The target was mitochondrial alanine--glyoxylate aminotransferase 2.

Target sequence: MATIEVIESEGLVTNAADRGRQLRDGLEGLKDKYPLMGDVRGMGLMQAIEMVGPDKTPSPEAVARLFELTKQNGLLIGKGGLMGNVIRITPALNVTRDHVDEALDRLDRSLAQMGRNFE

Starting nanobody, numbered sequentially: QVQLVESGGSLVQPGGSLRLSCAASGRTSDIEEMGWFRQAPGKEREFVAAITVSDGIANYADSAKGRFTLSRDNTKNTVYLQMNSLKPDDTAVYYCAASAVDGSEYYPKDLLYWGQGTQVTVSS

In silico complex, binder last:
């Protein structure tokens, strides 16, 4: 019984590491594509995006817009940061590769819909 | 849990300077940002300055820019707000704040921690 529990725990840890790298790589790719993503940070499946304006200043307005668009596109995200300009993405430990790909696709579509005020 | 303790609030004359400090204790490795807000009587709490732990970049409210400098001593988990050229409009309770990540939540949210506040009074 202890061996089974250890294997399941190690499987979740390995999945979190693998999917975390997948998620982080995808977010870095989106950051290259969308200047309003000022920074991507976090570890494993706990990732955060700092939303900024053209001069790299914090943009809580960009967060508010993106939060509504991601809701419309079926992606659950968090809001945060002391300046209100942080987006959080923390999938479940058992998230699949396809789920991460889908999340990144929905985020990409949402970012594309932001409008020229956030370009 | 994270605990924040402010110190340094005082009565000063216009044009004077003060240095506020905020020491963090507890699970400080989870902290992503530390900073200061202030609240004058009858007004909403407003942002003053914050520093991102990972890169050390500070951001300031327009009212603080050029007069206040936020710095962090990472060996002590302490941030300092150096306030120069103080004006009566700077009179407020100054609150230390920290944001941290709750890795146990399915969908993410900030954990926000607040100090008890330290009074700054700028009066002749």
């Amino acid at each position: 019984m202890a061996t089974i529990e250890v294997i399941e725990s190690e499987g979740l840890v390995t999945n979190a590491a693998d999917r975390g790298r997948q998620l982080r790589d995808g977010l870095e790719g989106l950051k290259d594509k969308y200047p309003l993503m000022g920074d991507v940070r976090g570890m494993g499946l706990m990732q955060a995006i700092e939303m900024v304006g053209p001069d790299k200043t914090p943009s809580p307005e960009a967060v508010a817009r993106l939060f509504e668009l991601t809701k419309q596109n079926g992606l659950l995200i968090g809001k945060g940061g002391l300046m209100g300009n942080v987006i959080r993405i923390t999938p479940a430990l058992n998230v699949t590769r396809d789920h991460v790909d889908e999340a990144l696709d929905r985020l990409d579509r949402s970012l594309a819909q932001m409008g020229r005020n956030f370009e | 849990q994270v605990q924040l303790v402010e110190s340094g609030g005082s009565l000063v004359q216009p044009g004077g300077s003060l240095r506020l400090s905020c020491a963090a204790s507890g699970r400080t490795s989870d902290i992503e940002e530390m900073g200061w807000f202030r609240q004058a009587p009858g007004k909403e709490r407003e942002f003053v300055a914050a520093i991102t732990v990972s890169d050390g970049i500070a951001n300031y409210a327009d009212s603080a820019k050029g007069r206040f400098t936020l710095s962090r001593d990472n060996t002590k988990n302490t941030v300092y707000l150096q306030m120069n050229s103080l004006k009566p409009d700077d009179t407020a309770v100054y609150y230390c704040a920290a944001s941290a990540v709750d890795g146990s939540e399915y969908y993410p949210k900030d954990l926000l921690y607040w100090g008890q506040g330290t009074q700054v009074t700028v009066s002749s």

All structures and outcomes described here were computed, not measured in an experiment.

## Round 1: Ala50 and Asp110

Binder Ala50, which lay against target Leu82 and Met83, was mutated to Gln. So was Asp110, which touched target Gly80, hydrogen-bonded to the Gly81 backbone and formed a salt bridge with Arg88. The variant underperformed the starting baseline in silico. It could not be placed reliably, so lost charge and crowding were only possible explanations.

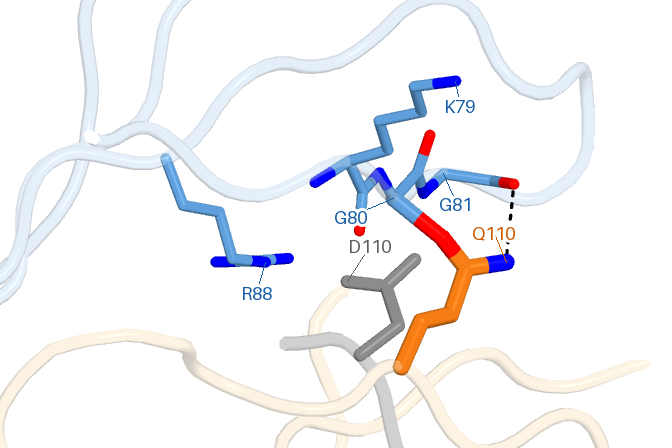
Asp110 to Gln near target Gly81 and Arg88, with the old side chain gray, the new one orange and target residues blue. In every panel, a dashed line is a polar contact in that particular model; the description keeps to bonds found in a majority of the models.

## Round 2: Ser99 and Gly103

Ser99 to Asp and Gly103 to Arg altered CDR3 residues that respectively touched target Leu82 and grazed Met46. The pair was predicted to be tolerated, without benefit, and was not kept. Asp99 bonded to target Arg88 and the Gly81 backbone, and Arg103 met target Met46. However, binder Asp110 let go of target Gly80 and Gly81, perhaps cancelling the gains.

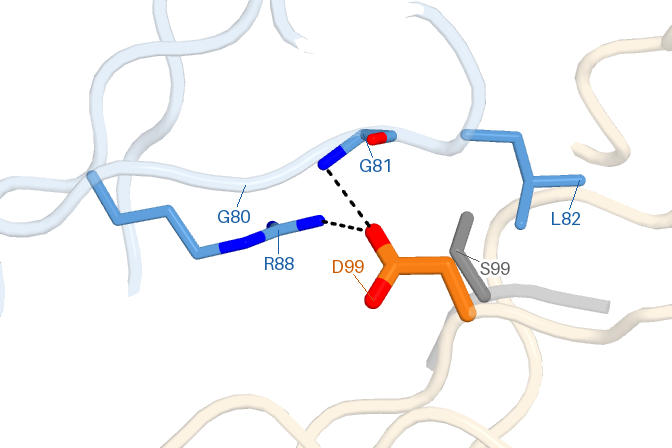
Ser99 to Asp beside target Gly81, Leu82 and Arg88.

## Round 3: Gly35 and Tyr107

Gly35 to Pro came with Tyr107 to Phe. The glycine had just reached target Leu82, and the tyrosine had brushed Leu76 and Thr90. Predicted affinity decreased sharply, and no dependable pose emerged. Proline may have distorted the binder's backbone, though the lost hydroxyl could also have mattered.

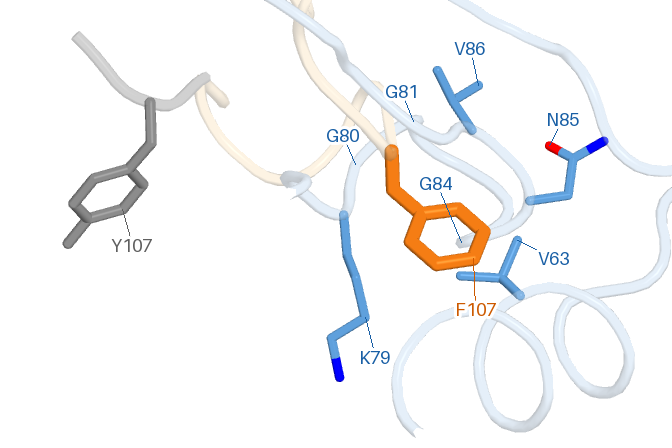
Tyr107 to Phe, overlaid on the baseline pose, with target Lys79, Gly80 and Val86.

## Round 4: Gly35 and Leu112

Gly35 to Val and Leu112 to His changed two binder residues at the fringe of target Leu82. The combination was predicted to be severely damaging. The binding mode was unresolved, but valine may have lacked room, and polar histidine may have been a poor neighbour for leucine.

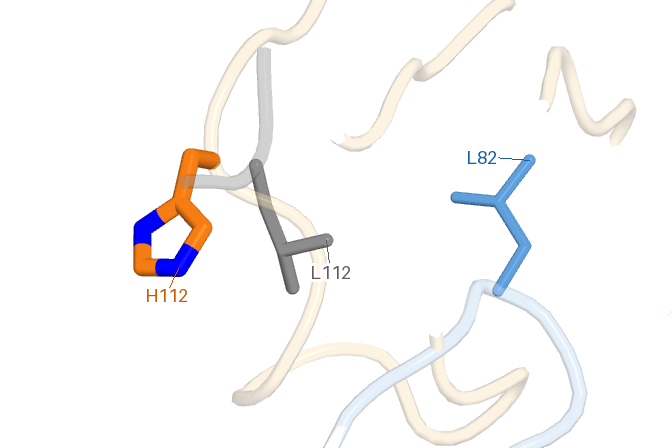
Leu112 to His, overlaid on the baseline pose, beside target Leu82.

## Round 5: Glu32 and Gly35

Glu32 to Asp shortened a salt-bridge partner of target Arg88, while Gly35 to Arg added bulk and charge near target Leu82. This design greatly underperformed in silico and gave no trustworthy pose. Another setback involving Gly35 suggested that the position had little space for a side chain.

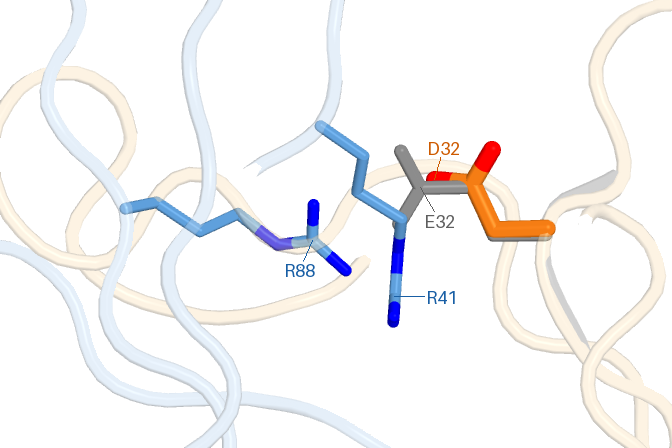
Glu32 to Asp, overlaid on the baseline pose, with target Arg41 and Arg88.

## Round 6: Lys109 and Asp110

Lys109 to Tyr replaced a binder residue with no stable contact, and Asp110 to Asn neutralized the acid paired with target Arg88. The mutations were expected to reduce affinity substantially. No reliable complex was obtained. Asparagine resembles aspartate in shape but cannot form a salt bridge, making lost charge a plausible cause.

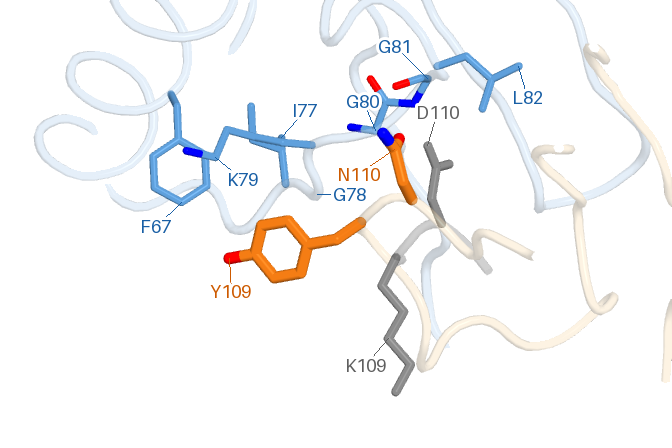
Asp110 to Asn and Lys109 to Tyr, overlaid on the baseline pose, near target Phe67, Gly80 and Gly81.

## Round 7: Gly35 and Tyr107

Gly35 to Asn and Tyr107 to Ile altered the binder's light contacts with target Leu82, Leu76 and Thr90. A large decrease in predicted affinity followed, with the pose left uncertain. Every Gly35 replacement had now fared badly, consistent with a need for glycine, although none was tested alone.

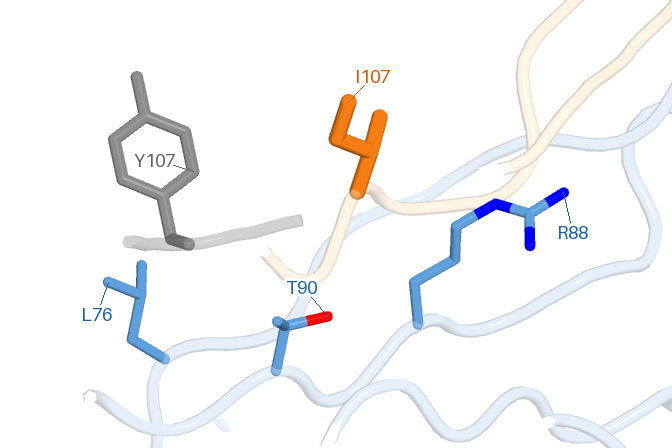
Tyr107 to Ile, overlaid on the baseline pose, with target Leu76, Arg88 and Thr90.

## Round 8: Tyr106 and Asp110

Tyr106 to Pro removed a ring that skimmed target Ala92, and Asp110 to Gly removed the side chain engaging target Gly81 and Arg88. The variant underperformed in silico. Pro106 and Gly110 only grazed target Pro91 and Arg88, respectively, so probably nothing compensated for the missing carboxylate.

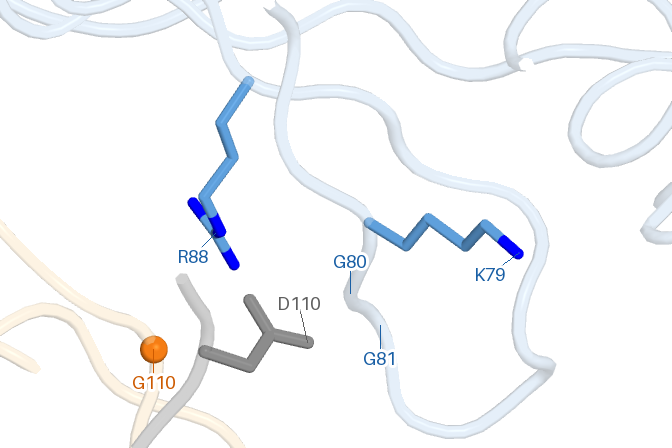
Asp110 to Gly near target Gly80, Gly81 and Arg88.

## Round 9: Asp110 and Leu112

Asp110 to Glu lengthened the acid facing target Arg88, and Leu112 to Ile reshaped a marginal contact with target Leu82. Predicted affinity increased, and this design became the baseline. Glu110 preserved the salt bridge and backbone hydrogen bond, while Ile112 settled against target Leu82. Closer hydrophobic packing with the charge intact may explain the gain.

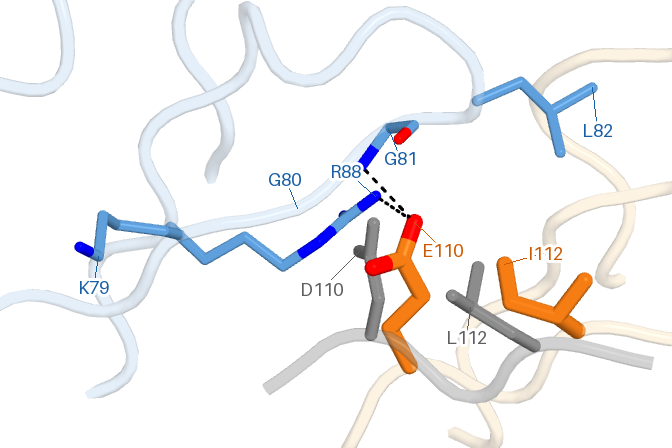
Asp110 to Glu and Leu112 to Ile with target Gly81, Leu82 and Arg88.

## Round 10: Glu32 and Glu110

Glu32 to Trp and Glu110 to His replaced two acids paired with target Arg88, the first now also reaching Arg41. They were predicted to be highly damaging. Trp32 lay against target Arg41 and Ala48, and His110 against Met46, Gly80 and Arg88. This packing apparently could not replace the lost salt bridges, including one from binder Glu33 to target Arg41.

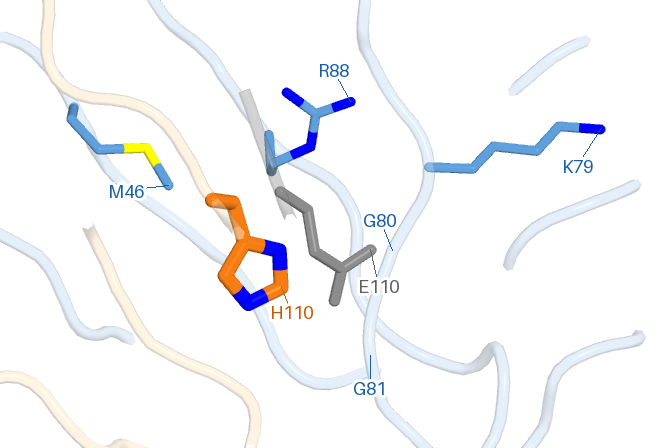
Glu110 to His among target Met46, Gly80 and Arg88.

## Round 11: Glu32 and Ile57

Glu32 to Asp shortened the acid bridging target Arg41 and Arg88, and Ile57 to Lys charged a CDR2 position with no lasting contact. The pair outperformed the baseline in silico and was carried forward. Asp32 kept both bridges, and Lys57 added one to target Glu50, a plausible source of the gain. Binder Tyr106 and the Pro108 backbone also gained hydrogen bonds to target Asn94 and Thr90. In hindsight, Gly35 to Arg was the likelier culprit in round 5.

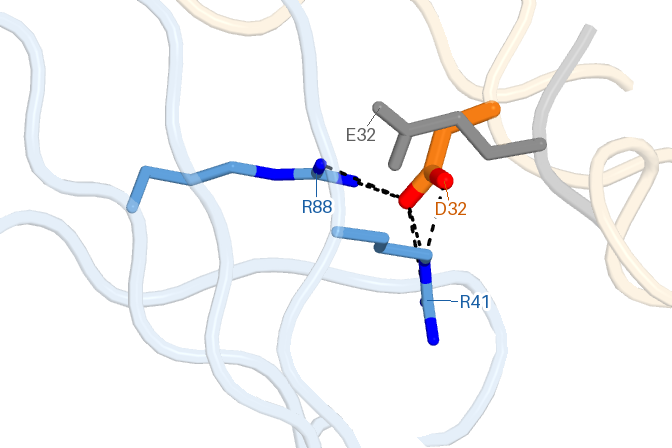
Glu32 to Asp with target Arg41 and Arg88.

## Round 12: Ala50 and Thr52

Ala50 to Glu and Thr52 to Trp enlarged binder residues resting on target Leu82 and Arg41, respectively. Predicted affinity decreased steeply. The new glutamate approached the target's own Glu50, and Trp52 contacted target Arg41 and Val86. The binder shifted, perhaps through repulsion and bulk, breaking its bridges from Asp32 to target Arg41 and from Lys57 to target Glu50.

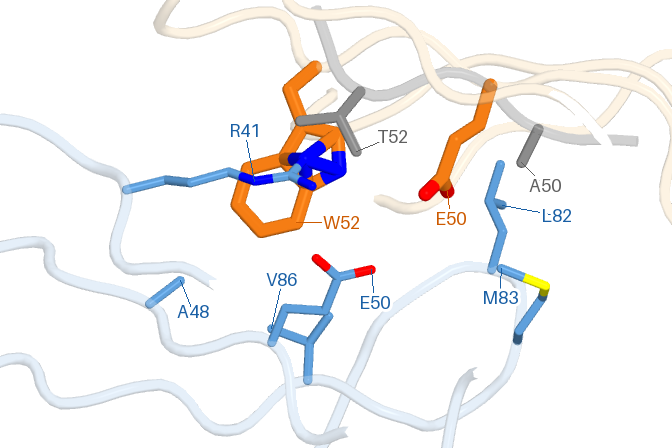
Thr52 to Trp and Ala50 to Glu near target Arg41, Glu50 and Val86.

## Round 13: Asp32 and Thr52

Asp32 to Phe removed the acid shared by target Arg41 and Arg88, while Thr52 to Glu put one at a position touching Arg41. These mutations were expected to reduce affinity. In a shifted pose, Phe32 touched target Met46 and Arg88, and Glu52 paired with Arg88. The relocated acid seemed an incomplete substitute.

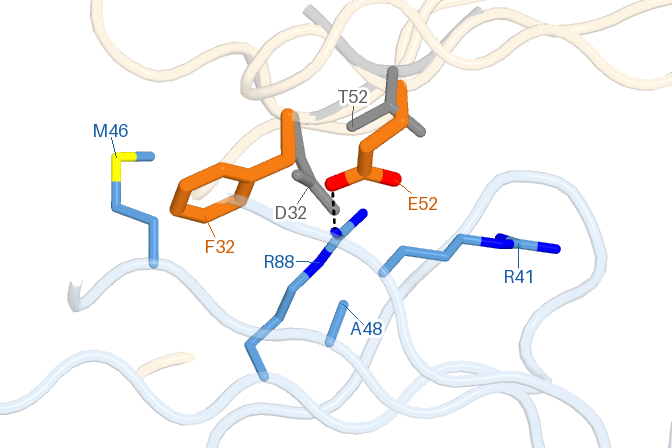
Asp32 to Phe and Thr52 to Glu, with the old binder overlaid on the new pose, near target Arg41, Met46 and Arg88.

## Round 14: Ser99 and Gly103

Ser99 to Ile and Gly103 to Lys changed the binder's contact with target Leu82 and its faint one with Met46. In silico, the design underperformed. Ile99 touched target Gly81 and Leu82, but Lys103 found no steady partner. The hydrogen bonds of binder Tyr106 and Pro108 disappeared, suggesting that CDR3 had been disturbed.

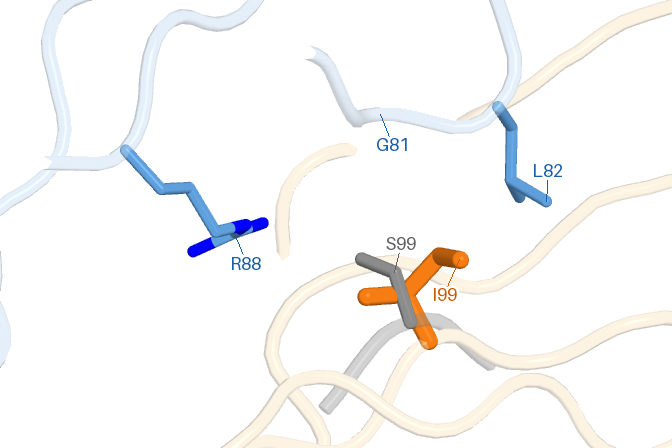
Ser99 to Ile beside target Gly81, Leu82 and Arg88.

## Round 15: Asp55 and Ser99

Asp55 to Ser removed an acid close to target Asp39, and Ser99 to Ala removed a hydroxyl beside target Leu82. Together they were predicted to be advantageous, and both entered the baseline. Ser55 made no persistent contact, and Ala99 stayed against the leucine. Less repulsion, a more hydrophobic contact, or both could account for this.

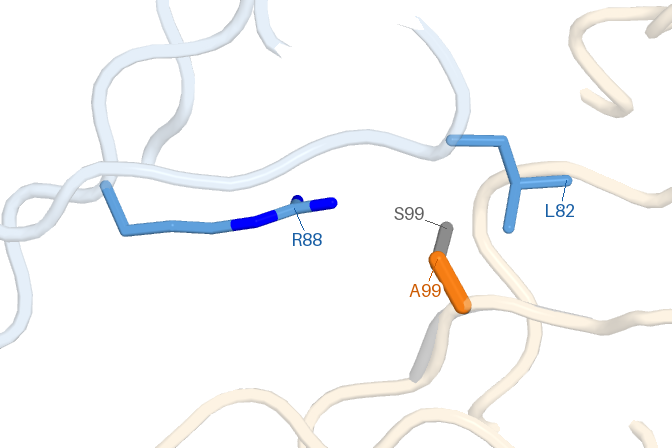
Ser99 to Ala with target Leu82 and Arg88.

## Round 16: Val101 and Lys109

Val101 to Ile enlarged a residue lying on target Met46 and Arg88, and Lys109 to Asp reversed a binder charge with no steady partner. Predicted affinity decreased. Both positions' contacts were unchanged and offered no explanation.

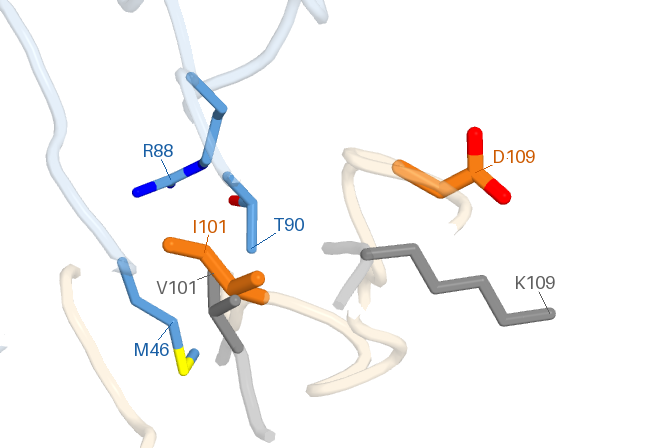
Val101 to Ile and Lys109 to Asp with target Met46, Arg88 and Thr90.

## Round 17: Glu33 and Ala50

Glu33 to Tyr was paired with Ala50 to Val. Both old residues touched target Leu82, and the glutamate also bonded to its backbone and to target Arg41. The pair was expected to reduce affinity greatly. Without a credible pose, the loss of those polar bonds and added crowding remained conjectures.

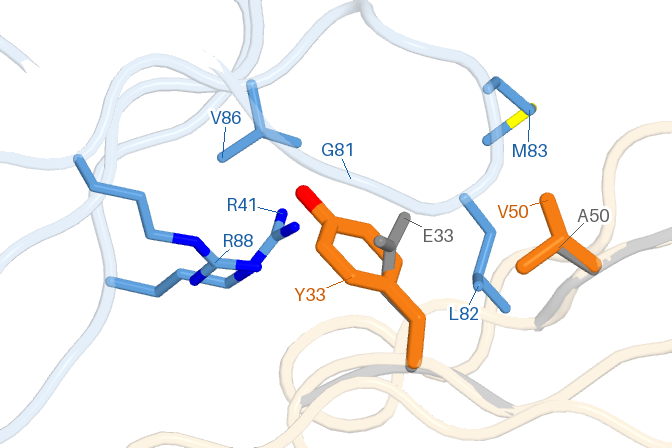
Glu33 to Tyr and Ala50 to Val, overlaid on the baseline pose, near target Arg41, Leu82 and Met83.

## The resulting design

The best design came from round 15 and far outperformed the start in silico. It carried Glu32 to Asp, Asp55 to Ser, Ile57 to Lys, Ser99 to Ala, Asp110 to Glu and Leu112 to Ile.

Final sequence: QVQLVESGGSLVQPGGSLRLSCAASGRTSDIDEMGWFRQAPGKEREFVAAITVSSGKANYADSAKGRFTLSRDNTKNTVYLQMNSLKPDDTAVYYCAAAAVDGSEYYPKELIYWGQGTQVTVSS

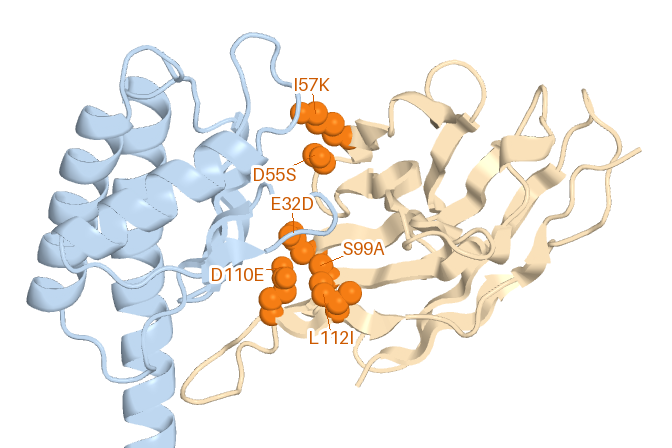
The final complex, with the target pale blue, the binder pale orange and the mutated side chains as orange spheres.

Because mutations came in pairs, preferences at single positions were inferred. The predictions favored acids at binder positions 32, 33 and 110, facing target Arg41, Arg88 and the Gly81–Leu82 backbone. Near target Glu50 and Asp39, they favored a positive residue at binder position 57 and a neutral one at 55.

They also favored a hydrophobic surround for target Leu82, supplied by binder Phe37, Ala50, Ala97, Ala99 and Ile112, with Phe47 covering target Met83. Binder Val101 and Tyr106 to Pro108 extended the interface toward target Met46, Thr90, Ala92 and Asn94. The changes to avoid, according to the predictions, were removing the three acids, replacing binder Gly35, and enlarging binder positions 50 and 52.